Target, the CggR N-terminal DNA binding domain-containing protein from Archaea: MTENRDPVGSLSEDVELLERHISILKTVRENQPVGLIRLSEMTGIPKHRVRYSLKLLEQQGIIHATPDGATVTDRYDGFMNEISRYIDDLAGKIEELRKLL

Starting design, a 78-residue minibinder: DEEEEEDEIEEIEEGADLILGAEDLESATRIFAATIRRIKRLLRRRGGNLSRILRAAARVFSSYIRFLWRYFARNFRQ

Computed backbone of the complex, before any changes:
């Protein structure tokens, strides 16, 4: 992530990064085992960004790299369940603020 | 007045720092919710410095997103 001191730009970058991780996770779940090139094609996300997300998700133990491609681990369901609740709350709070404008 | 708004914005920005440094998910989420309520109060007043209020809000959201990522970057054994 490039350095950005503007809070609005920083928020946009943080949201985009989160969206990429979730999109890649869901795509792996639905198509596993799946490699980097196919993930990039399916998601429309540039390969270098897909590689970055896969590296982080493997470090967290949410996906596992195999010779045949990426697969999700036993942690996928718990992670997705928890993060979805917090993302929904975030979206709701953003909508509440939008309505006040 | 402008001085009261400045104090409230400083509290919102302090909330962003507290979220990012929170020890656990419950604390971060509680502070996030409380800080959002402060932002709503400022937005309802009208006539405030909207650009500054929205920048502070963006900082709060960014801090919470970064906290969530850090929290879930730990092994899921917690």
């Amino acid at each position: 992530m490039t350095e950005n001191r503007d809070p609005v730009g920083s928020l946009s970058e943080d949201v985009e990064l989160l969206e990429r991780h979730i999109s890649i996770l869901k795509t792996v779940r639905e198509n596993q085992p799946v490699g980097l090139i196919r993930l990039s094609e399916m998601t429309g996300i540039p390969k270098h960004r897909v590689r970055y997300s896969l590296k982080l998700l493997e470090q967290q133990g949410i996906i596992h790299a195999t010779p045949d491609g990426a697969t999700v681990t036993d942690r996928y369901d718990g992670f997705m369940n928890e993060i979805s609740r917090y993302i929904d709350d975030l979206a709701g709070k953003i909508e509440e603020l939008r309505k006040l404008l | 007045d402008e001085e009261e708004e400045e104090d409230e914005i400083e509290e919102i920005e302090e909330g962003a720092d507290l979220i990012l440094g929170a020890e656990d998910l419950e604390s971060a989420t509680r502070i996030f919710a409380a800080t959002i309520r402060r932002i709503k109060r400022l937005l309802r007043r009208r006539g405030g410095n909207l650009s500054r209020i929205l920048r502070a809000a963006a900082r709060v959201f960014s801090s919470y997103i970064r906290f969530l990522w850090r929290y879930f970057a730990r092994n899921f054994r917690q």

The site is a largely helical surface where the target's nonpolar Leu11, Leu18, Phe79, Leu90 and Leu97 lie among polar residues such as Asp14, Gln60 and Glu96. The binder's second helix runs along the target from Tyr86 to Leu100, while its third stretches from the target's Pro7 to Phe79.

All structures and outcomes here come from computational prediction, not from experiment. Each variant is compared with its parent, the best design up to that point.

## Variant 1: Ile36Tyr

Ile36Tyr, in the binder's second helix, is expected to enhance affinity. Isoleucine reaches only the target's Lys93. Tyrosine also lies against Glu96 and Leu97, and hydrogen-bonds to Glu96 and the Lys93 backbone. A ring with a polar tip seems to suit this mixed surface, and the variant becomes the parent.

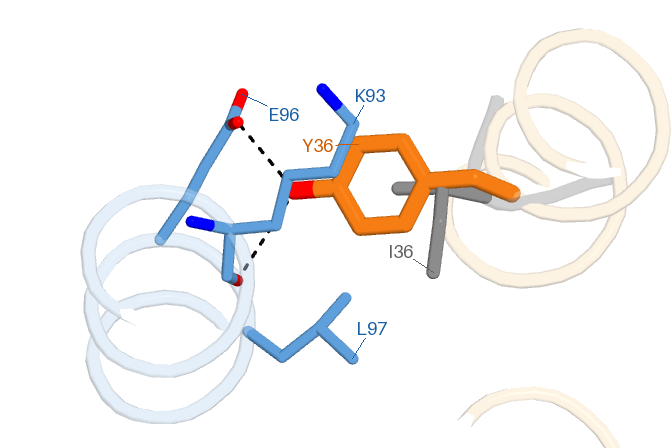
Ile36Tyr beside Lys93, Glu96 and Leu97, with the old side chain gray, the new one orange and target residues blue. Only one of the repeated predictions is pictured each time, with dashes for its possible hydrogen bonds; only those that persist from model to model count as bonds in the text.

## Variant 2: Arg46Met

With the loop mutation Arg46Met, the modelled interaction gets weaker. Arginine only grazes the target's Leu100, and methionine finds no lasting partner. Farther away, the binder's Arg66 loses its hydrogen bond to the target's Ser10 and its salt bridge to Asp14. The effect may be indirect, and the parent stays.

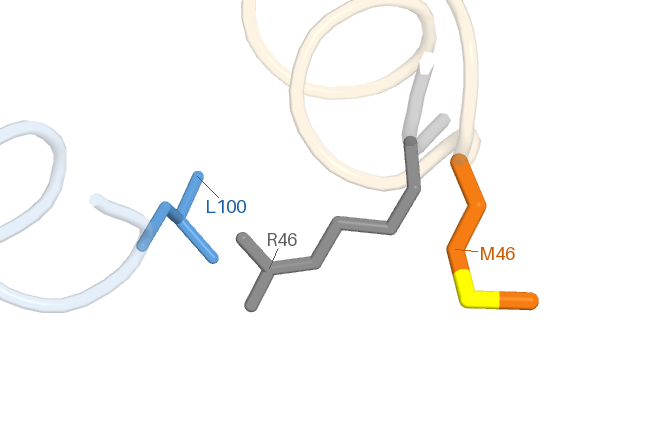
Arg46Met near the target's Leu100.

## Variant 3: Arg55Ser and Phe72Leu

Arg55Ser and Phe72Leu, both in the third helix, are predicted to be tolerated. Serine retains little of arginine's contact with the target's Pro7. Leucine gives up Tyr86 but still meets Phe79, Glu82 and Ile83, apparently supplying enough nonpolar bulk. The pair is not adopted.

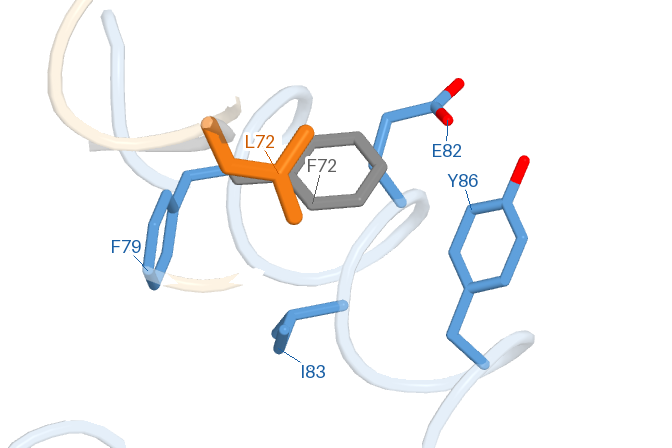
Phe72Leu among the target's Phe79, Glu82, Ile83 and Tyr86.

## Variant 4: Tyr36Gln, Arg44Tyr and Trp69His

Tyr36Gln, Arg44Tyr and Trp69His together underperform badly in silico and are discarded. The complex cannot be placed reliably, so the new contacts are unknown. In the parent, Tyr36 supplies hydrogen bonds, Arg44 brushes the target's Leu100, and Trp69 covers its Leu18, His21, Leu57 and Phe79. Losing either large ring could be costly, but the effects cannot be separated.

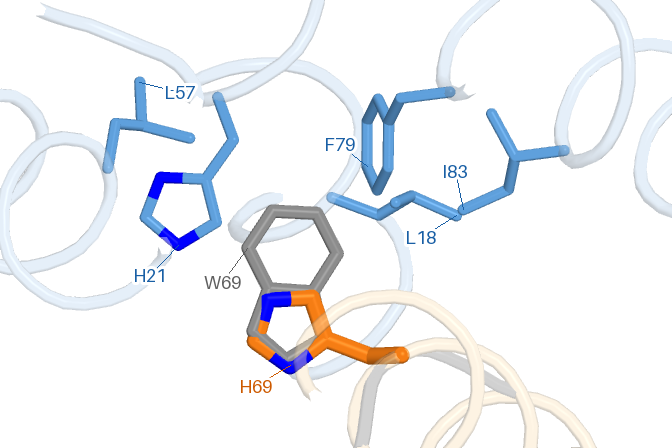
Trp69His laid onto the parent's pose, with the target's Leu18, His21, Leu57, Phe79 and Ile83.

## Variant 5: Arg55Ser and Ala73Leu

Predicted affinity increases with Arg55Ser and Ala73Leu, and both are carried forward. Serine again just skims the target's Pro7. Where alanine meets only the target's Gln60, Leu73 adds Leu56 and a backbone hydrogen bond to Gln60. Elsewhere, the binder's Arg44 settles against the target's Leu100, and Trp69 against Ile83. Extra nonpolar coverage is a plausible explanation, although neither mutation is tested alone.

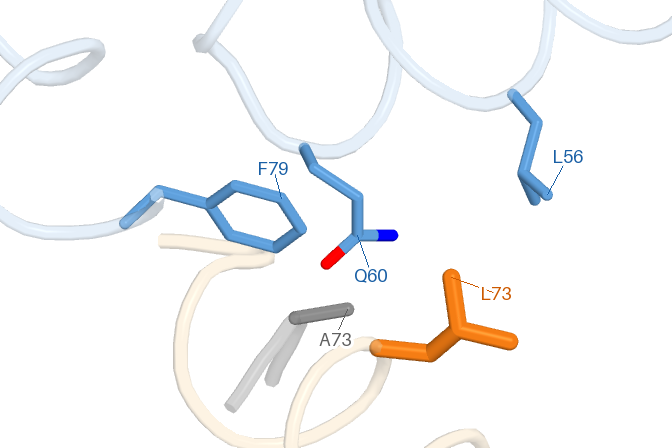
Ala73Leu with the target's Leu56, Gln60 and Phe79.

## Variant 6: Arg59Lys

Arg59Lys leaves predicted affinity essentially unchanged and is not retained. Both side chains are positive and only graze the target's Pro7, so little is altered at this edge of the third helix.

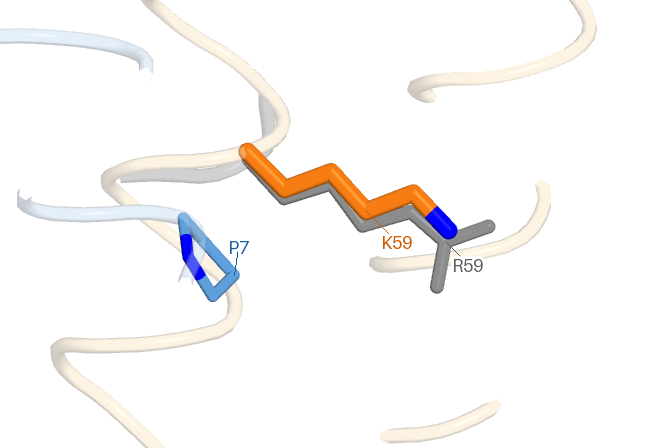
Arg59Lys near the target's Pro7.

## Variant 7: Leu50Lys, Arg59Lys and Arg77Ser

Leu50Lys, Arg59Lys and Arg77Ser perform on a par with the parent in silico. Lys50 loosens leucine's contact with the target's Leu101, while Lys59 rests more fully on Pro7. Ser77, in the binder's tail, hydrogen-bonds to the target's Gln60 as arginine does, and adds a backbone bond to its Arg75. Small gains and losses may cancel, and the parent stands.

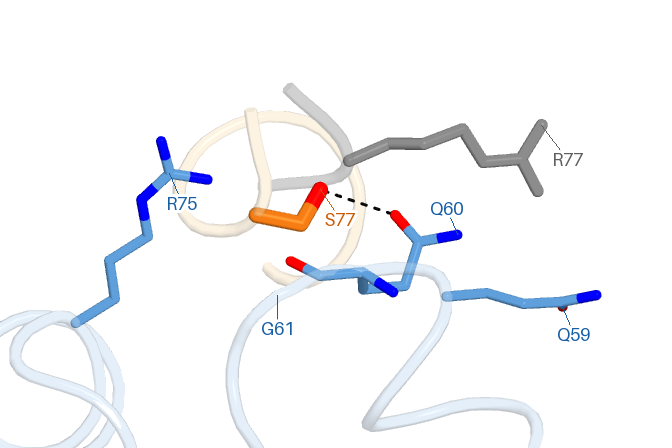
Arg77Ser with the target's Gln59, Gln60, Gly61 and Arg75.

## Variant 8: Ile65Leu and Phe72Leu

The modelled interaction holds steady with Ile65Leu and Phe72Leu. In the third helix, leucine turns Ile65's glancing contacts into closer ones with the target's Asp14 and Val15, while Leu72 again lets go of Tyr86. A gain could be offsetting a loss, or both could be neutral. Neither is kept here.

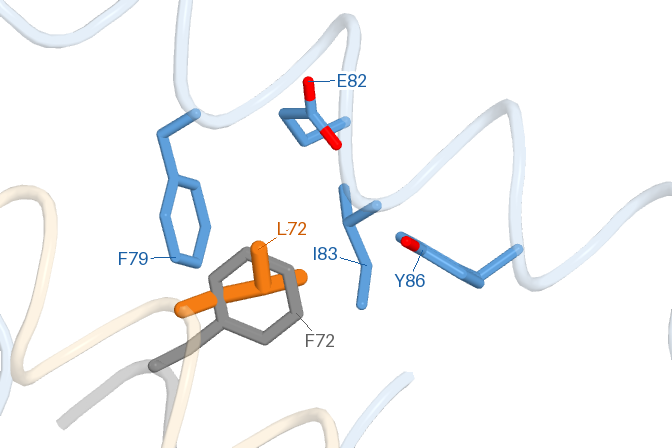
Phe72Leu facing the target's Phe79, Glu82, Ile83 and Tyr86.

## Variant 9: Arg77Ser

On its own, Arg77Ser is predicted to be tolerated, without displacing the parent. Serine still touches the target's Gln60, though the backbone hydrogen bonds to it from binder positions 73 and 77 disappear. Those bonds appear dispensable.

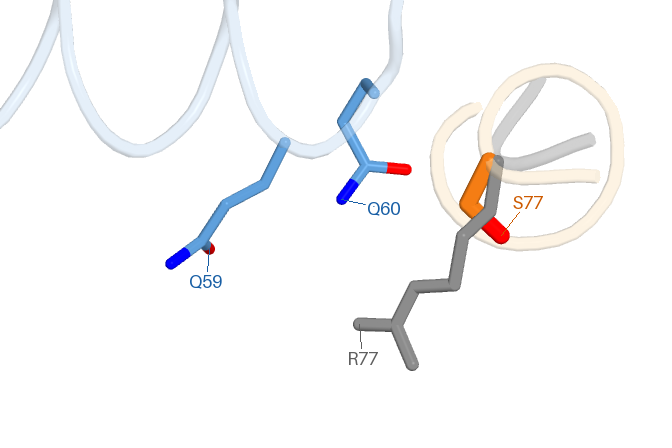
Arg77Ser beside the target's Gln59 and Gln60.

## Variant 10: Gln78Asn

Gln78Asn makes no appreciable difference in silico and is set aside. The binder's terminal glutamine only brushes the target's Arg75, and the shorter asparagine has no consistent contact, suggesting that this side chain contributes little.

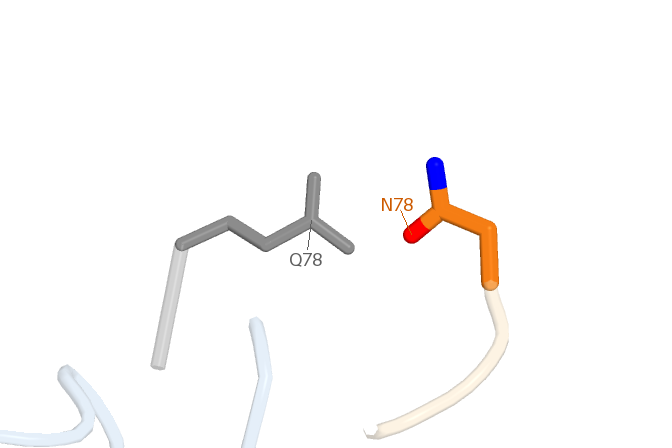
Gln78Asn, with the parent laid onto the new pose and no target residue close enough to draw.

## Variant 11: Ala58Gly, Tyr64Met and Arg77Gln

Ala58Gly, Tyr64Met and Arg77Gln are expected to reduce affinity, and are dropped. Alanine's methyl nestles among the target's Pro7, Val8 and Leu11, whereas glycine leaves only faint contact and generally destabilizes helices. Met64 preserves tyrosine's contact with the target's Leu90, but Gln77 disengages from Gln60. Any of these changes may contribute.

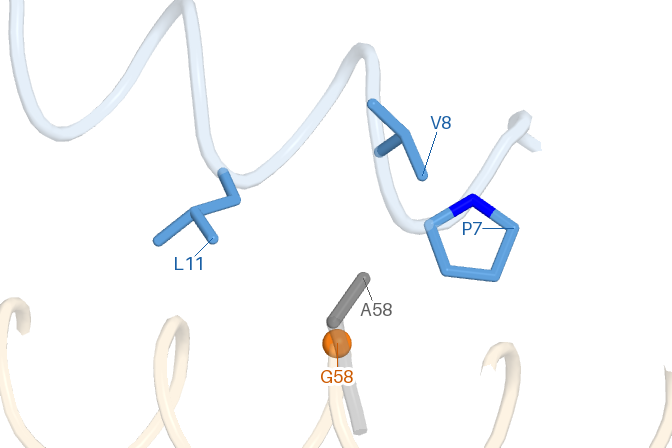
Ala58Gly against the target's Pro7, Val8 and Leu11.

## Variant 12: Leu43Lys and Gln78Val

Predicted affinity decreases sharply with Leu43Lys and Gln78Val, so the parent remains. In the second helix, leucine bridges the target's Leu97 and Leu100, while lysine keeps only Leu100. Val78 loses a marginal contact with the target's Arg75. A charge placed against a leucine patch is the likelier cause, though it is not isolated.

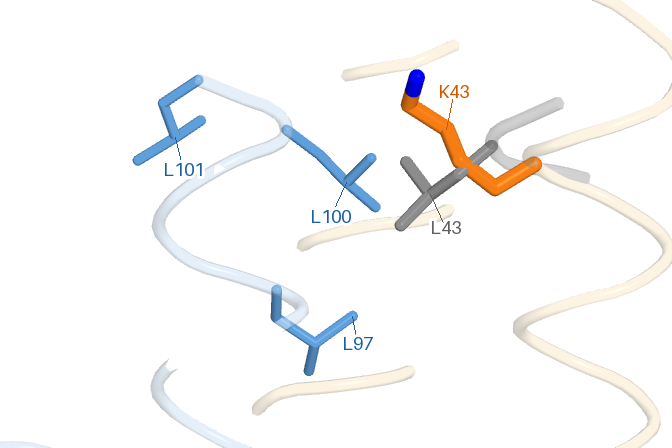
Leu43Lys with the target's Leu97, Leu100 and Leu101.

## Variant 13: Tyr36Ile and Phe72Ala

The combination of Tyr36Ile and Phe72Ala is predicted to be severely damaging and is rejected. Restoring isoleucine gives up the target's Leu97 and the hydrogen bonds to Lys93 and Glu96, undoing the first variant. Ala72 still touches the target's Phe79 and Ile83 but loses Glu82 and Tyr86, probably leaving that space underfilled.

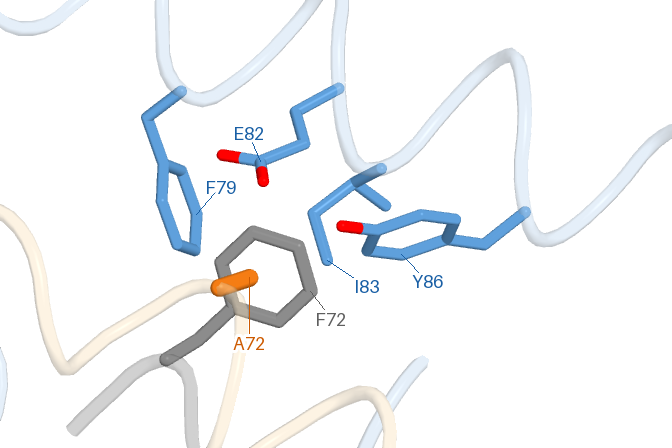
Phe72Ala among the target's Phe79, Glu82, Ile83 and Tyr86.

## Variant 14: Ile65Leu, Asn75Lys and Arg77Ser

Ile65Leu, Asn75Lys and Arg77Ser outperform the parent by a wide margin in silico, and all are carried forward. Leu65 replaces isoleucine's light contacts with firm ones to the target's Asp14, Val15 and now Leu18. Ser77 stays against Gln60, while binder position 75 has no regular partner before or after. The binder's Leu73 and Phe76 also gain the target's Phe79 and Glu82, respectively.

Leucine may fit better at 65, and lysine may favor the helix more than asparagine does. Yet Ile65Leu and Arg77Ser both appear in earlier neutral variants, and the contacts do not fully explain so large a gain.

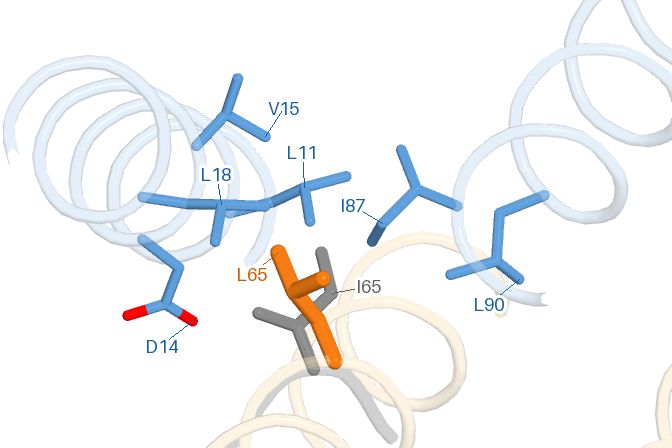
Ile65Leu with the target's Leu11, Asp14, Val15, Leu18, Ile87 and Leu90.

## Variant 15: Leu43Pro and Leu68Tyr

With Leu43Pro and Leu68Tyr, the modelled interaction gets much weaker, and neither is kept. No trustworthy arrangement of the complex emerges. In the parent, Leu43 covers the target's Leu97 and Leu100, and Leu68 leans on Tyr86. Proline may disrupt the second helix, and tyrosine may crowd its aromatic neighbor.

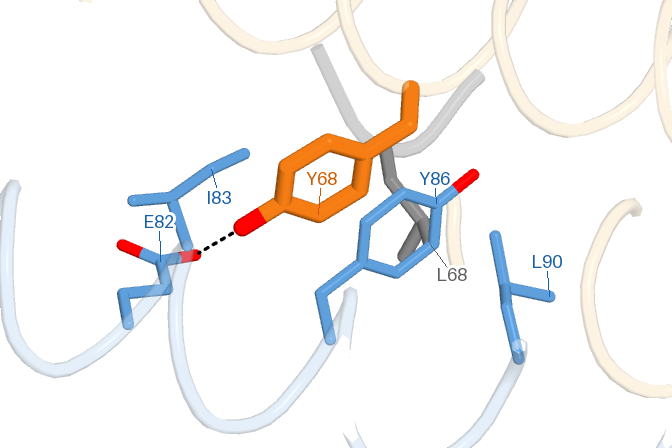
Leu68Tyr with the target's Glu82, Ile83, Tyr86 and Leu90.

## Variant 16: Phe72Tyr

Phe72Tyr is expected to reduce affinity greatly and is discarded. The ring keeps the same target neighbors, Phe79, Glu82, Ile83 and Tyr86, although the binder's Trp69 loses Ile83. These contacts hardly account for the drop. Since leucine is tolerated here, the added hydroxyl may be too bulky or too polar for the space.

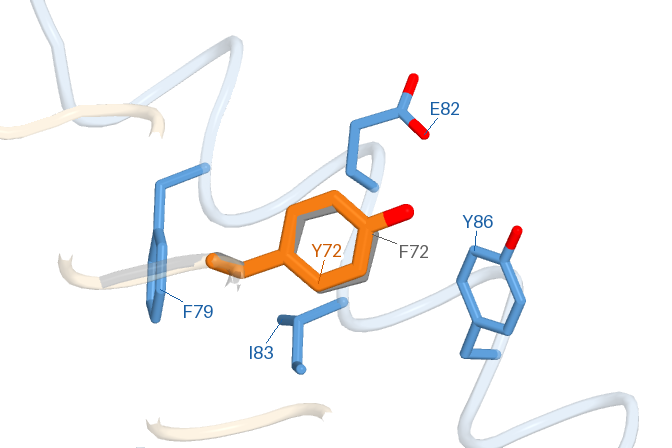
Phe72Tyr facing the target's Phe79, Glu82, Ile83 and Tyr86.

## Variant 17: Arg74Lys

Arg74Lys, late in the third helix, is predicted to be neutral and is not adopted. Either residue offers a positive charge and only a passing contact with the target's Gln60.

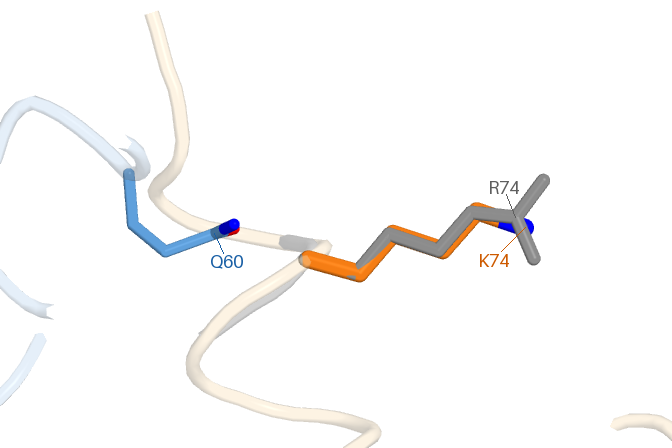
Arg74Lys near the target's Gln60.

## The resulting design

Variant 14 is the best overall, with a confidently modelled interface, and it far outperforms the starting design in silico. It carries Ile36Tyr, Arg55Ser, Ile65Leu, Ala73Leu, Asn75Lys and Arg77Ser.

Final sequence: DEEEEEDEIEEIEEGADLILGAEDLESATRIFAATYRRIKRLLRRRGGNLSRILSAAARVFSSYLRFLWRYFLRKFSQ

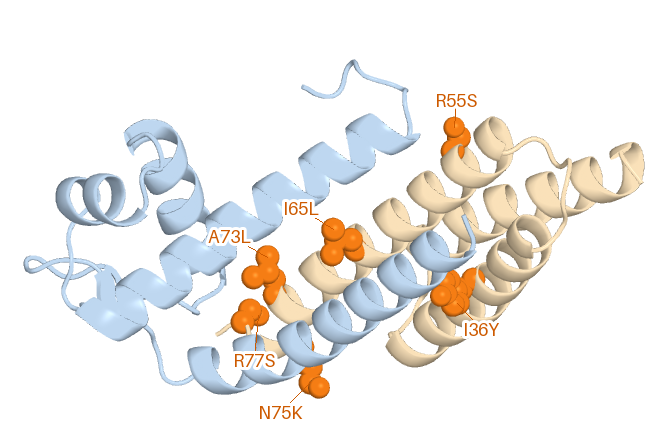
The final complex, with the target pale blue, the binder pale orange and side chains that differ from the start as orange spheres.

## What the target wants

The predictions favor a broad nonpolar face with hydrogen bonds along its margin. On the binder's second helix, they favor tyrosine at 36, reaching the target's Lys93 and Glu96, and leucine at 43 against Leu97 and Leu100. On the third, the favored design has Ala58 beside the target's Val8, Leu65 by Val15 and Leu18, Trp69 over Leu18 and His21, and Leu73 near Gln60 and Phe79. Position 72 suits phenylalanine, with leucine tolerated. The binder's Phe61, against the target's Leu11 and Ile94, and its salt bridges from Lys40 to Glu96 and Arg66 to Asp14 also carry the modelled interface, but are never varied.

Binder positions 55, 59, 74, 77 and 78 accept the serine, lysine or asparagine replacements tried. The predictions argue against tyrosine at 72 and methionine at 46. With less certainty, because these mutations come in combinations, they also disfavor lysine or proline at 43, glycine at 58, tyrosine at 68, histidine at 69 and alanine at 72.